User: The target is a DNA ligase, or possibly one domain of it, from an unclassified Caudoviricetes phage. The binder is a nanobody, numbered sequentially rather than by an antibody scheme.

Target sequence: MNLFSIAKKKQTEEIVQDDNSRKIYELINRRRRQMLIHSIIYYRLDANIIDDTTFNVWGRELLDLQTKYPEISKMVPMYEAFKNWDATTGYDLPMTNNHDIEVAKMLIKYEEVKNEK

Starting nanobody: QVQLVESGGGLVQAGGSLRLSCAASGFDSDDSLQWWYRQAPGKEREWVAAIFPGVGKTWYADSVKGRFTISRDNAKNTVYLQMNSLKPEDTAVYYCNVLDGVTGLVLTDYWGQGTQVTVSA

Here is the predicted structure of the unmutated complex.
Amino acid sequence: MNLFSIAKKKQTEEIVQDDNSRKIYELINRRRRQMLIHSIIYYRLDANIIDDTTFNVWGRELLDLQTKYPEISKMVPMYEAFKNWDATTGYDLPMTNNHDIEVAKMLIKYEEVKNEK
Amino acid sequence: QVQLVESGGGLVQAGGSLRLSCAASGFDSDDSLQWWYRQAPGKEREWVAAIFPGVGKTWYADSVKGRFTISRDNAKNTVYLQMNSLKPEDTAVYYCNVLDGVTGLVLTDYWGQGTQVTVSA
Repeated sequence: MNLFSIAKKKQTEEIVQDDNSRKIYELINRRRRQMLIHSIIYYRLDANIIDDTTFNVWGRELLDLQTKYPEISKMVPMYEAFKNWDATTGYDLPMTNNHDIEVAKMLIKYEEVKNEK
Repeated sequence: QVQLVESGGGLVQAGGSLRLSCAASGFDSDDSLQWWYRQAPGKEREWVAAIFPGVGKTWYADSVKGRFTISRDNAKNTVYLQMNSLKPEDTAVYYCNVLDGVTGLVLTDYWGQGTQVTVSA
């Protein structure tokens, strides 16, 4: 998403003065994307490409990071969608973005193809 | 750091061809999905072609299948979109996208700024 890319770059340059803060920013961003995309796969597309243990571990890690680093968390994309994240389910995440849905579909196709090679 | 630079857009008559380029660096191409999207005025952005170099596979939207070809030159870190038999409805800003970290499910998106394609009747 172009708005997220522009905001992410600008916020990263303004807040990430040390290596640890940058790593936390990037990890929160990654976990938010993972929770959203795999929730779309599960709830919208009736599929599953990771096991529940992996999803739950990543979800708990996201909760812990957002709790420990609230100021960094506010700067990472998708803050509004994840500010009340409680590591239970992705059912209530905003699963309507067309690019996110297409990413989810393509990851399912990728899982099918990599098993054929 | 990931950098994406699109080029190759322009004005072309219906039935003509264009080749778009996306110079894309700062990521592992074997662990990424690389896409072309387009957005016409007043419409939502839609994907048209995708390539996953790690498994040598490509995918196309039905509206462009048979007319567009996505490819990658690994030595140049460049993804191409060859667009043949262009129609006025192909008029749009075309965007390059990289989804990095597919095998590890990191799933970080990067977008280019876009290149305009205009197809006249």

Where is the site?

Expert: It is mostly helical, with target residues Arg30, Arg33, Gln34, Ile37 and His38 in one stretch and His99 through Val113 in another. All structures and outcomes here are computed, with no experimental confirmation. Each mutant is compared with the parent sequence, meaning the best design so far.

User: Binder Val106 in CDR3 packs against target Arg30. Does V106N enhance affinity?

Expert: No, predicted affinity is comparable, and the parent stays. Asparagine also rests against Arg30, so this contact apparently needs no hydrophobic side chain.

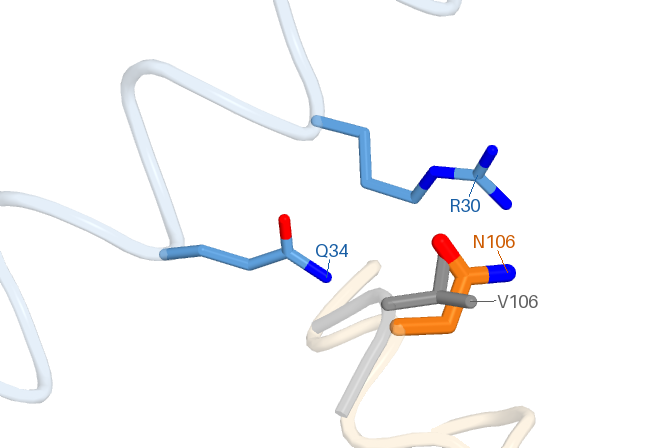
V106N beside target Arg30 and Gln34, with the old side chain gray, the new one orange and target residues blue. Here and below, any dashes link polar atoms that lie close in one sampled model; the description keeps to bonds found in a majority of the models.

User: Binder Phe52 in CDR2 lies against target Tyr110. Does F52D make the association less stable?

Expert: Yes, it is predicted to be less stable. The mutant has no reliable pose to inspect, but a small, charged aspartate is probably a poor replacement for one aromatic ring meeting another.

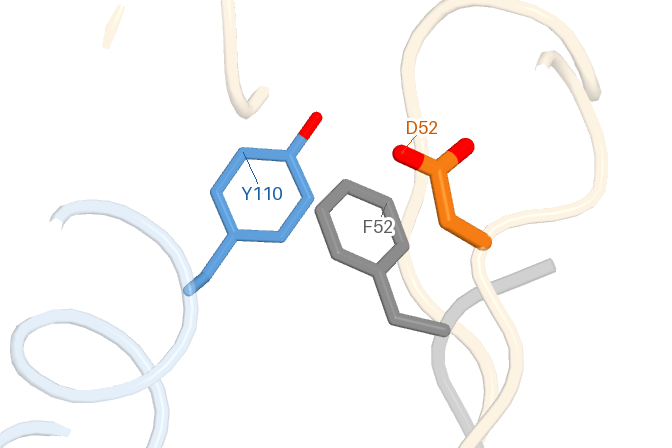
F52D with target Tyr110.

User: In CDR3, Gly104 grazes target Gln34 and Trp58, while Asp109 forms a salt bridge with target Arg33 and a hydrogen bond with His99. Is G104D/D109Q better, worse or the same?

Expert: Worse, by prediction, and its placement is uncertain. Neutral glutamine cannot keep the salt bridge, and aspartate may crowd the glycine's spot. Either could be responsible.

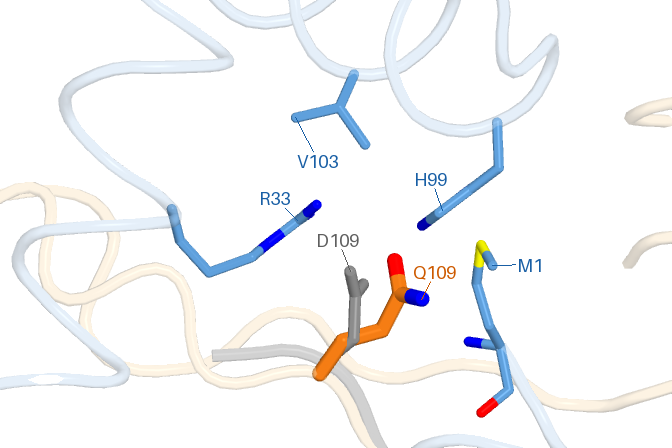
D109Q laid onto the parent's pose, with target Arg33, His99 and Val103.

User: Binder Val55 in CDR2 touches target Val113, and Leu99 in CDR3 touches target Val103. Would V55A/L99R make binding worse or better?

Expert: Worse in the model, with no dependable pose. Alanine shortens one nonpolar contact and arginine brings charge to another, so both are plausible causes.

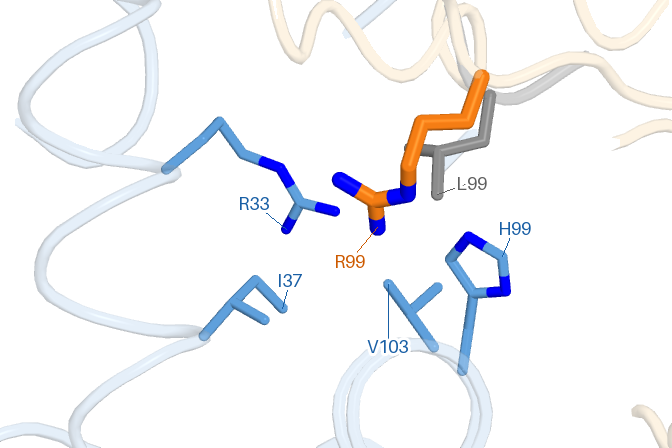
L99R laid onto the parent's pose, with target Arg33, Ile37, His99 and Val103.

User: Back to binder Val106, against target Arg30. Which binds more tightly, V106E or the parent?

Expert: Neither; their predictions look equivalent. Glutamate lies along Arg30 without forming a salt bridge, a reminder that neighboring opposite charges do not always pair.

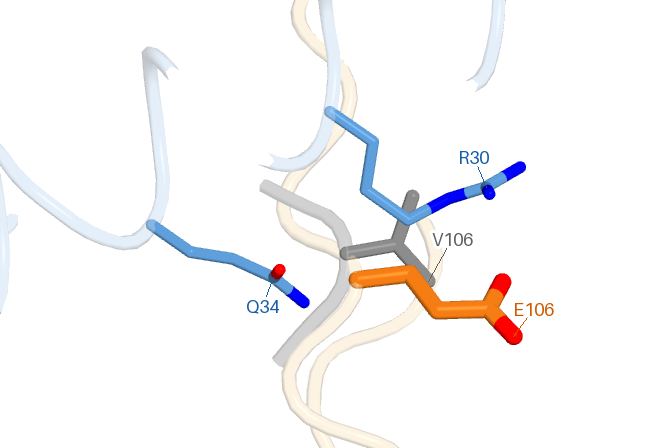
V106E with target Arg30 and Gln34.

User: Lys57 in CDR2 packs against target Val113, and Thr108 in CDR3 brushes target Asn29. Does K57R/T108D enhance affinity?

Expert: Yes, predicted affinity is enhanced, and this becomes the parent sequence. Arg57 keeps the Val113 contact, Asp108 forms a salt bridge with target Arg30, and binder Asp109 is no longer close to the like charge of target Asp100. The new bridge is a likely contributor, though neither substitution is tested alone.

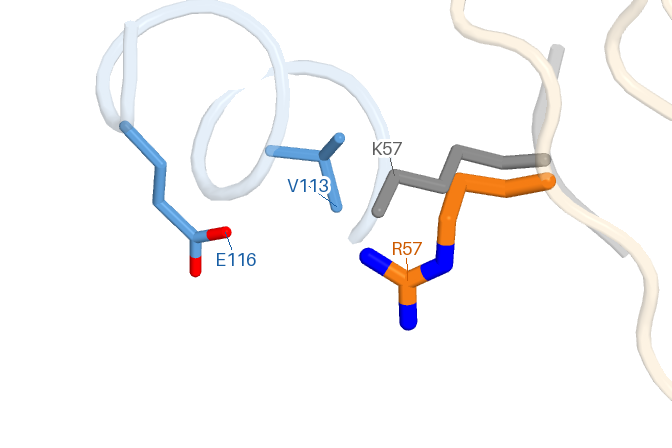
K57R with target Val113 and Glu116.

User: Leu105 in CDR3 touches target Trp58, and its backbone hydrogen-bonds to target Gln34. Does L105K destabilize the association?

Expert: No, modelled stability is about the same, so the parent stays. Lysine keeps both contacts, reaches target His38, Ile49 and Ile50, and forms a salt bridge with Glu111. It also approaches the target's positive Lys114, which may cancel the benefit.

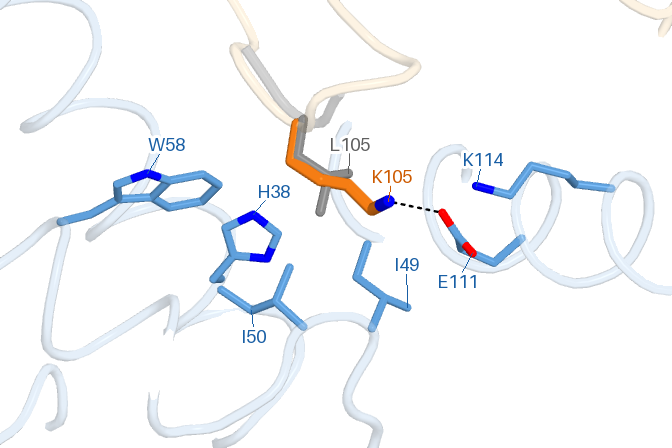
L105K with target His38, Ile49, Ile50, Trp58, Glu111 and Lys114.

User: Binder Leu99 and Val106 still meet target Val103 and Arg30, respectively. Is L99V/V106N better, worse or the same?

Expert: Better, as predicted, and both substitutions carry forward. Each residue keeps its partner, while binder Asp109 is again near target Asp100. V106N alone made little difference in the earlier parent, hinting that the smaller Val99 fits better, but the contacts do not show why.

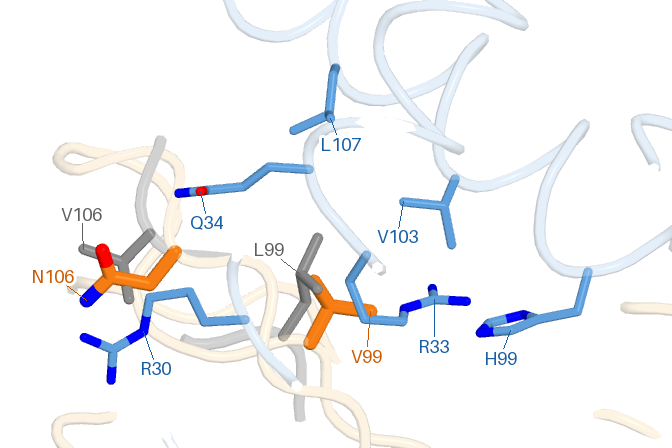
L99V/V106N with target Arg30, Arg33, Gln34, His99, Val103 and Leu107.

User: Binder Leu105 has its backbone bond to target Gln34, and binder Leu107 nestles against target Gln34, Ile37 and Leu107. Would L105W/L107D make binding worse or better?

Expert: Far worse, according to the prediction. Trp105 makes many contacts, including hydrogen bonds to target His38 and Glu111, but gives up the backbone bond to Gln34. Asp107 forms a salt bridge with target Arg33, while binder Asp109 loses its own, and binder Val102 leaves target Tyr110. The new interactions seem to displace more useful ones, though the blame cannot be divided.

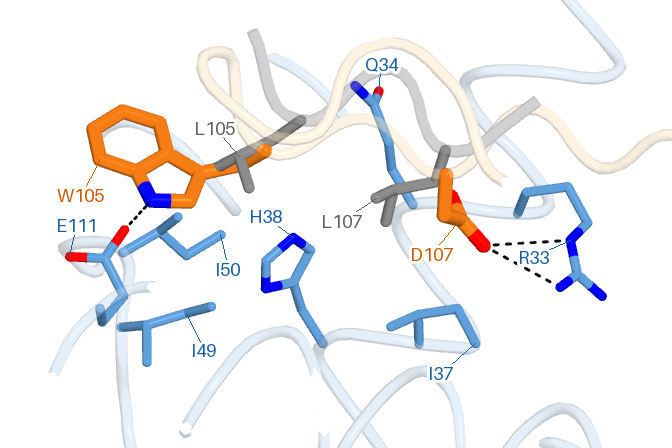
L105W/L107D with target Arg33, Gln34, Ile37, His38, Ile49, Ile50 and Glu111.

User: The parent's Asp109 pairs with target Arg33 and hydrogen-bonds to target His99. Which binds more tightly, D109E or the parent?

Expert: Neither is predicted to be tighter, and aspartate stays. Glutamate preserves both interactions, suggesting that the position accommodates either length of acid.

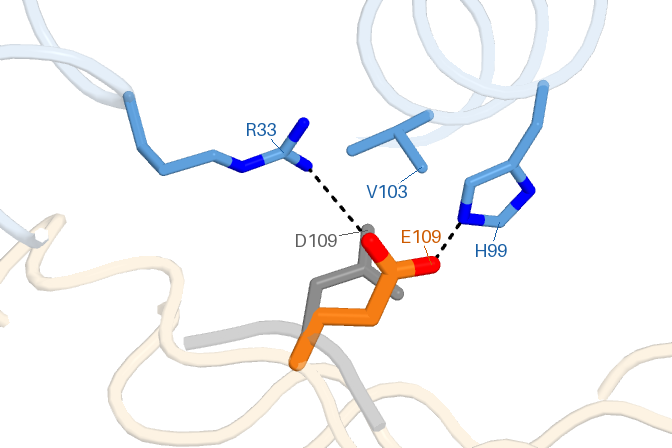
D109E with target Arg33, His99 and Val103.

User: Trp35 in CDR1 covers target Glu102, Val103 and Met106, and Trp59 in CDR2 lies against target Met106 and Lys109. Does W35Y/W59Q enhance affinity?

Expert: No, computed affinity is diminished. Both still touch Met106, and Gln59 hydrogen-bonds to Lys109, but Tyr35 trades Glu102 and Val103 for target His99. Binder Trp47 also loses its hydrogen bond to Glu102. The two broad tryptophan rings probably cover this surface better.

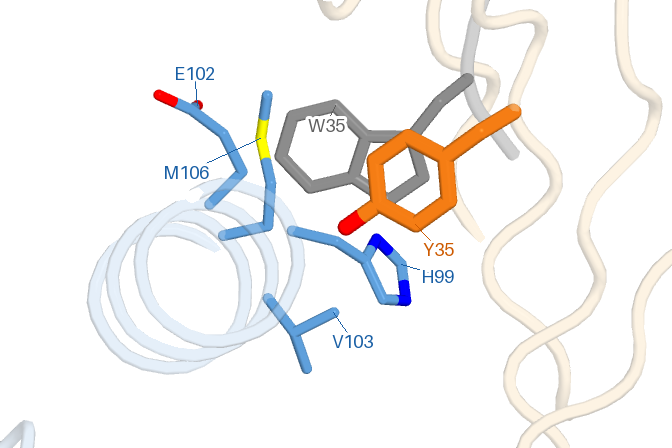
W35Y with target His99, Glu102, Val103 and Met106.

User: Asp30 in CDR1 has no lasting target contact, while binder Leu107 sits against target Gln34, Ile37 and Leu107. Does D30N/L107R destabilize the association?

Expert: No, predicted stability is about the same, and the parent stays. Asn30 makes no steady contact either, and Arg107 only skims the leucine's partners and target Arg33. Close packing at binder position 107 therefore seems dispensable.

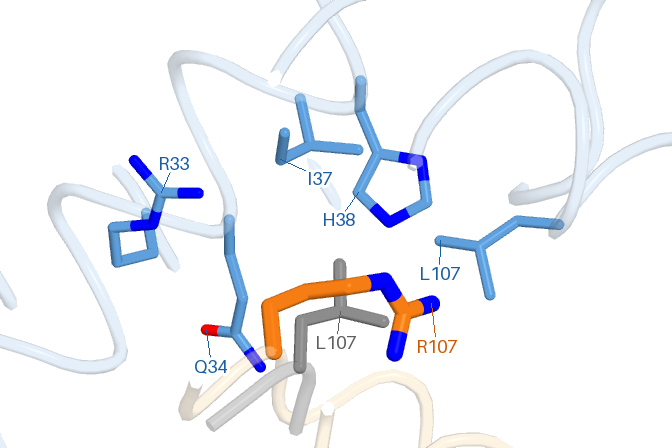
L107R with target Arg33, Gln34, Ile37, His38 and Leu107.

User: Gly54 in CDR2 has no consistent contact with the target. Is G54M better, worse or the same?

Expert: The same in the model, so glycine stays. Methionine just reaches target Tyr110, and binder Val55 slips off target Val113, apparently with little net effect.

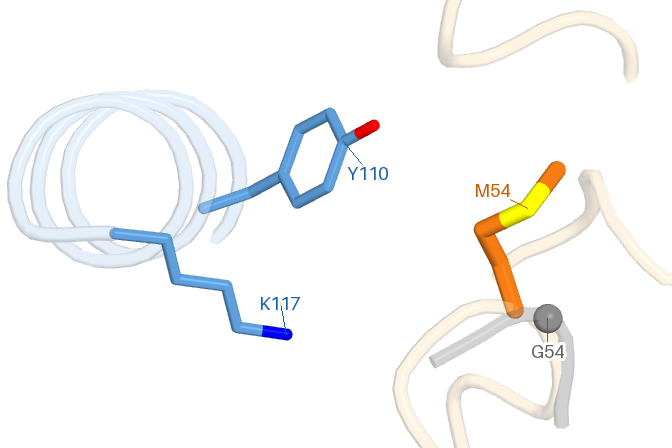
G54M with target Tyr110 and Lys117.

User: In the parent, binder Val55 rests on target Val113. Would V55I make binding worse or better?

Expert: Better by prediction, making this the parent sequence. Isoleucine touches both Val113 and Tyr110, so its extra carbon likely extends the nonpolar contact. Elsewhere, binder Asn97 gains a hydrogen bond to target His99, and the backbone of binder Leu107 gains one to target Arg33.

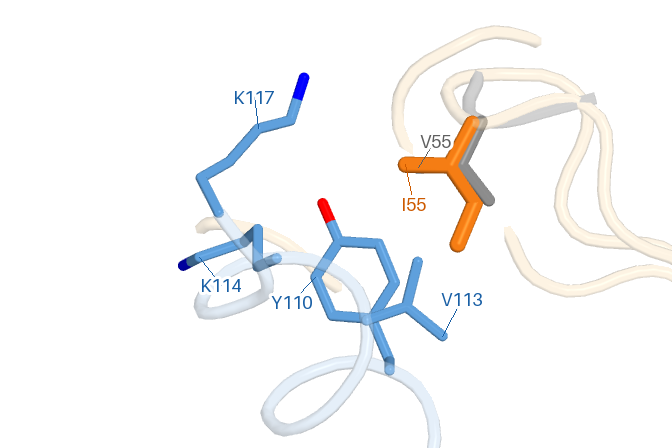
V55I with target Tyr110, Val113, Lys114 and Lys117.

User: Leu33 in CDR1 touches target Met106, and binder Asp109 holds target Arg33 and His99. Which binds more tightly, L33F/D109T or the parent?

Expert: The parent, by a large predicted margin. Phe33 adds contacts with target Leu107 and Tyr110, but Thr109 only grazes Arg33 and His99, and binder Trp47 loses its hydrogen bond to target Glu102. Losing the acid is a likely cause, consistent with G104D/D109Q and D109E, although the bulkier Phe33 could contribute.

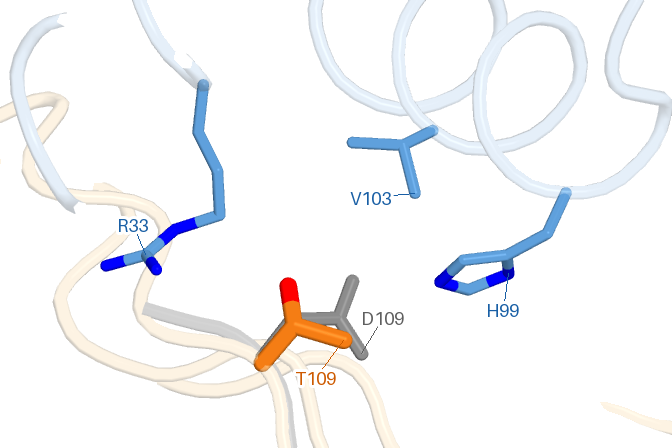
D109T with target Arg33, His99 and Val103.

User: Asp31 in CDR1 makes no steady target contact. Does D31S enhance affinity?

Expert: No, predicted affinity is diminished. Serine makes no steady contact either, yet the two hydrogen bonds gained with V55I disappear, and binder Phe52 leaves target Met106. The effect may be indirect, perhaps through loop shape.

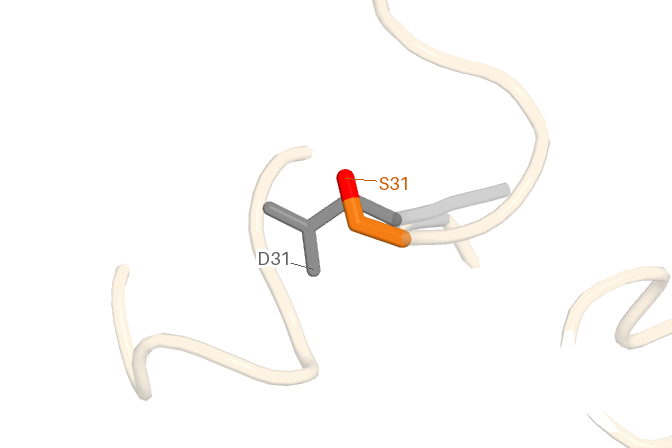
D31S, with no target residue close enough to draw.

User: Pro53 in CDR2 also lacks a steady target contact. Does P53T destabilize the association?

Expert: No, it is predicted to become more stable, and the substitution is kept. Thr53 has no steady partner, while binder Ile55 loses target Val113 and binder Val102 loses target Leu107. These contacts do not explain the gain; replacing the rigid proline may let the loop settle differently.

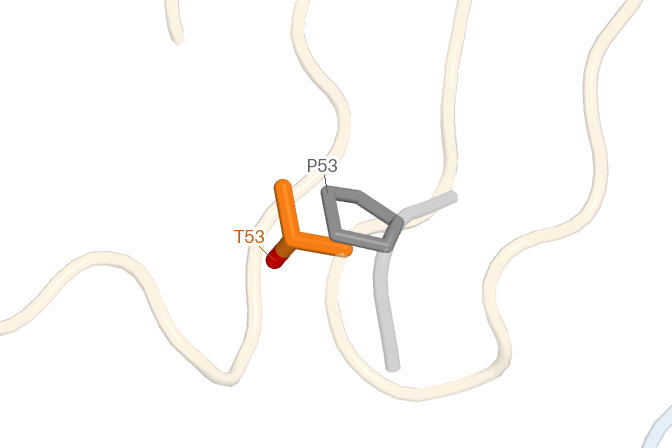
P53T, with no target residue close enough to draw.

User: Which design is best overall?

Expert: It is P53T/V55I/K57R/L99V/V106N/T108D, with a confidently modelled interface and far better predicted binding than the start.

Final nanobody: QVQLVESGGGLVQAGGSLRLSCAASGFDSDDSLQWWYRQAPGKEREWVAAIFTGIGRTWYADSVKGRFTISRDNAKNTVYLQMNSLKPEDTAVYYCNVVDGVTGLNLDDYWGQGTQVTVSA

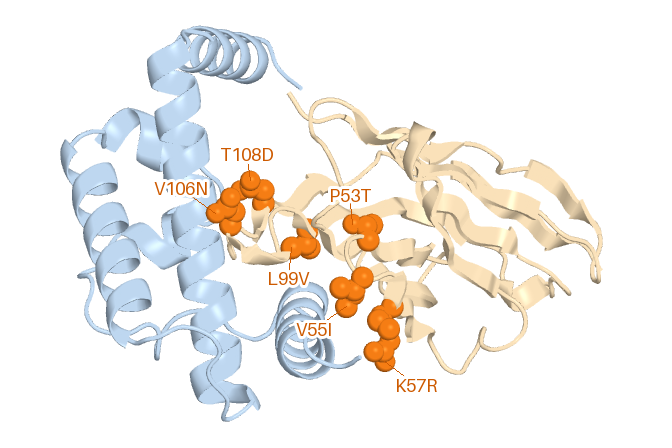
The final complex, with the target pale blue, the binder pale orange and side chains that differ from the start as orange spheres.

User: What does this target want from a binder?

Expert: The predictions favor aromatic and nonpolar cover for the target's Val103, Met106 and Tyr110. Binder Trp35 and Trp59 flank Met106, Phe52 and Ile55 meet Tyr110, and the compact Val99 meets Val103. They also favor acids facing the target's arginines: binder Asp108 for Arg30, and Asp or Glu at binder position 109 for Arg33 and His99. Binder Tyr37, Asn97 and Trp111 also surround His99, while the backbone of Leu105 holds target Gln34.

Binder positions 54 and 106 look tolerant. The predictions argue against aspartate at binder position 52 and against serine replacing Asp31, despite its lack of direct contact. With less certainty, since these changes come in pairs, they discourage shrinking the two tryptophans, neutralizing position 109, placing arginine at 99, or adding an acid at 107 that could compete for target Arg33.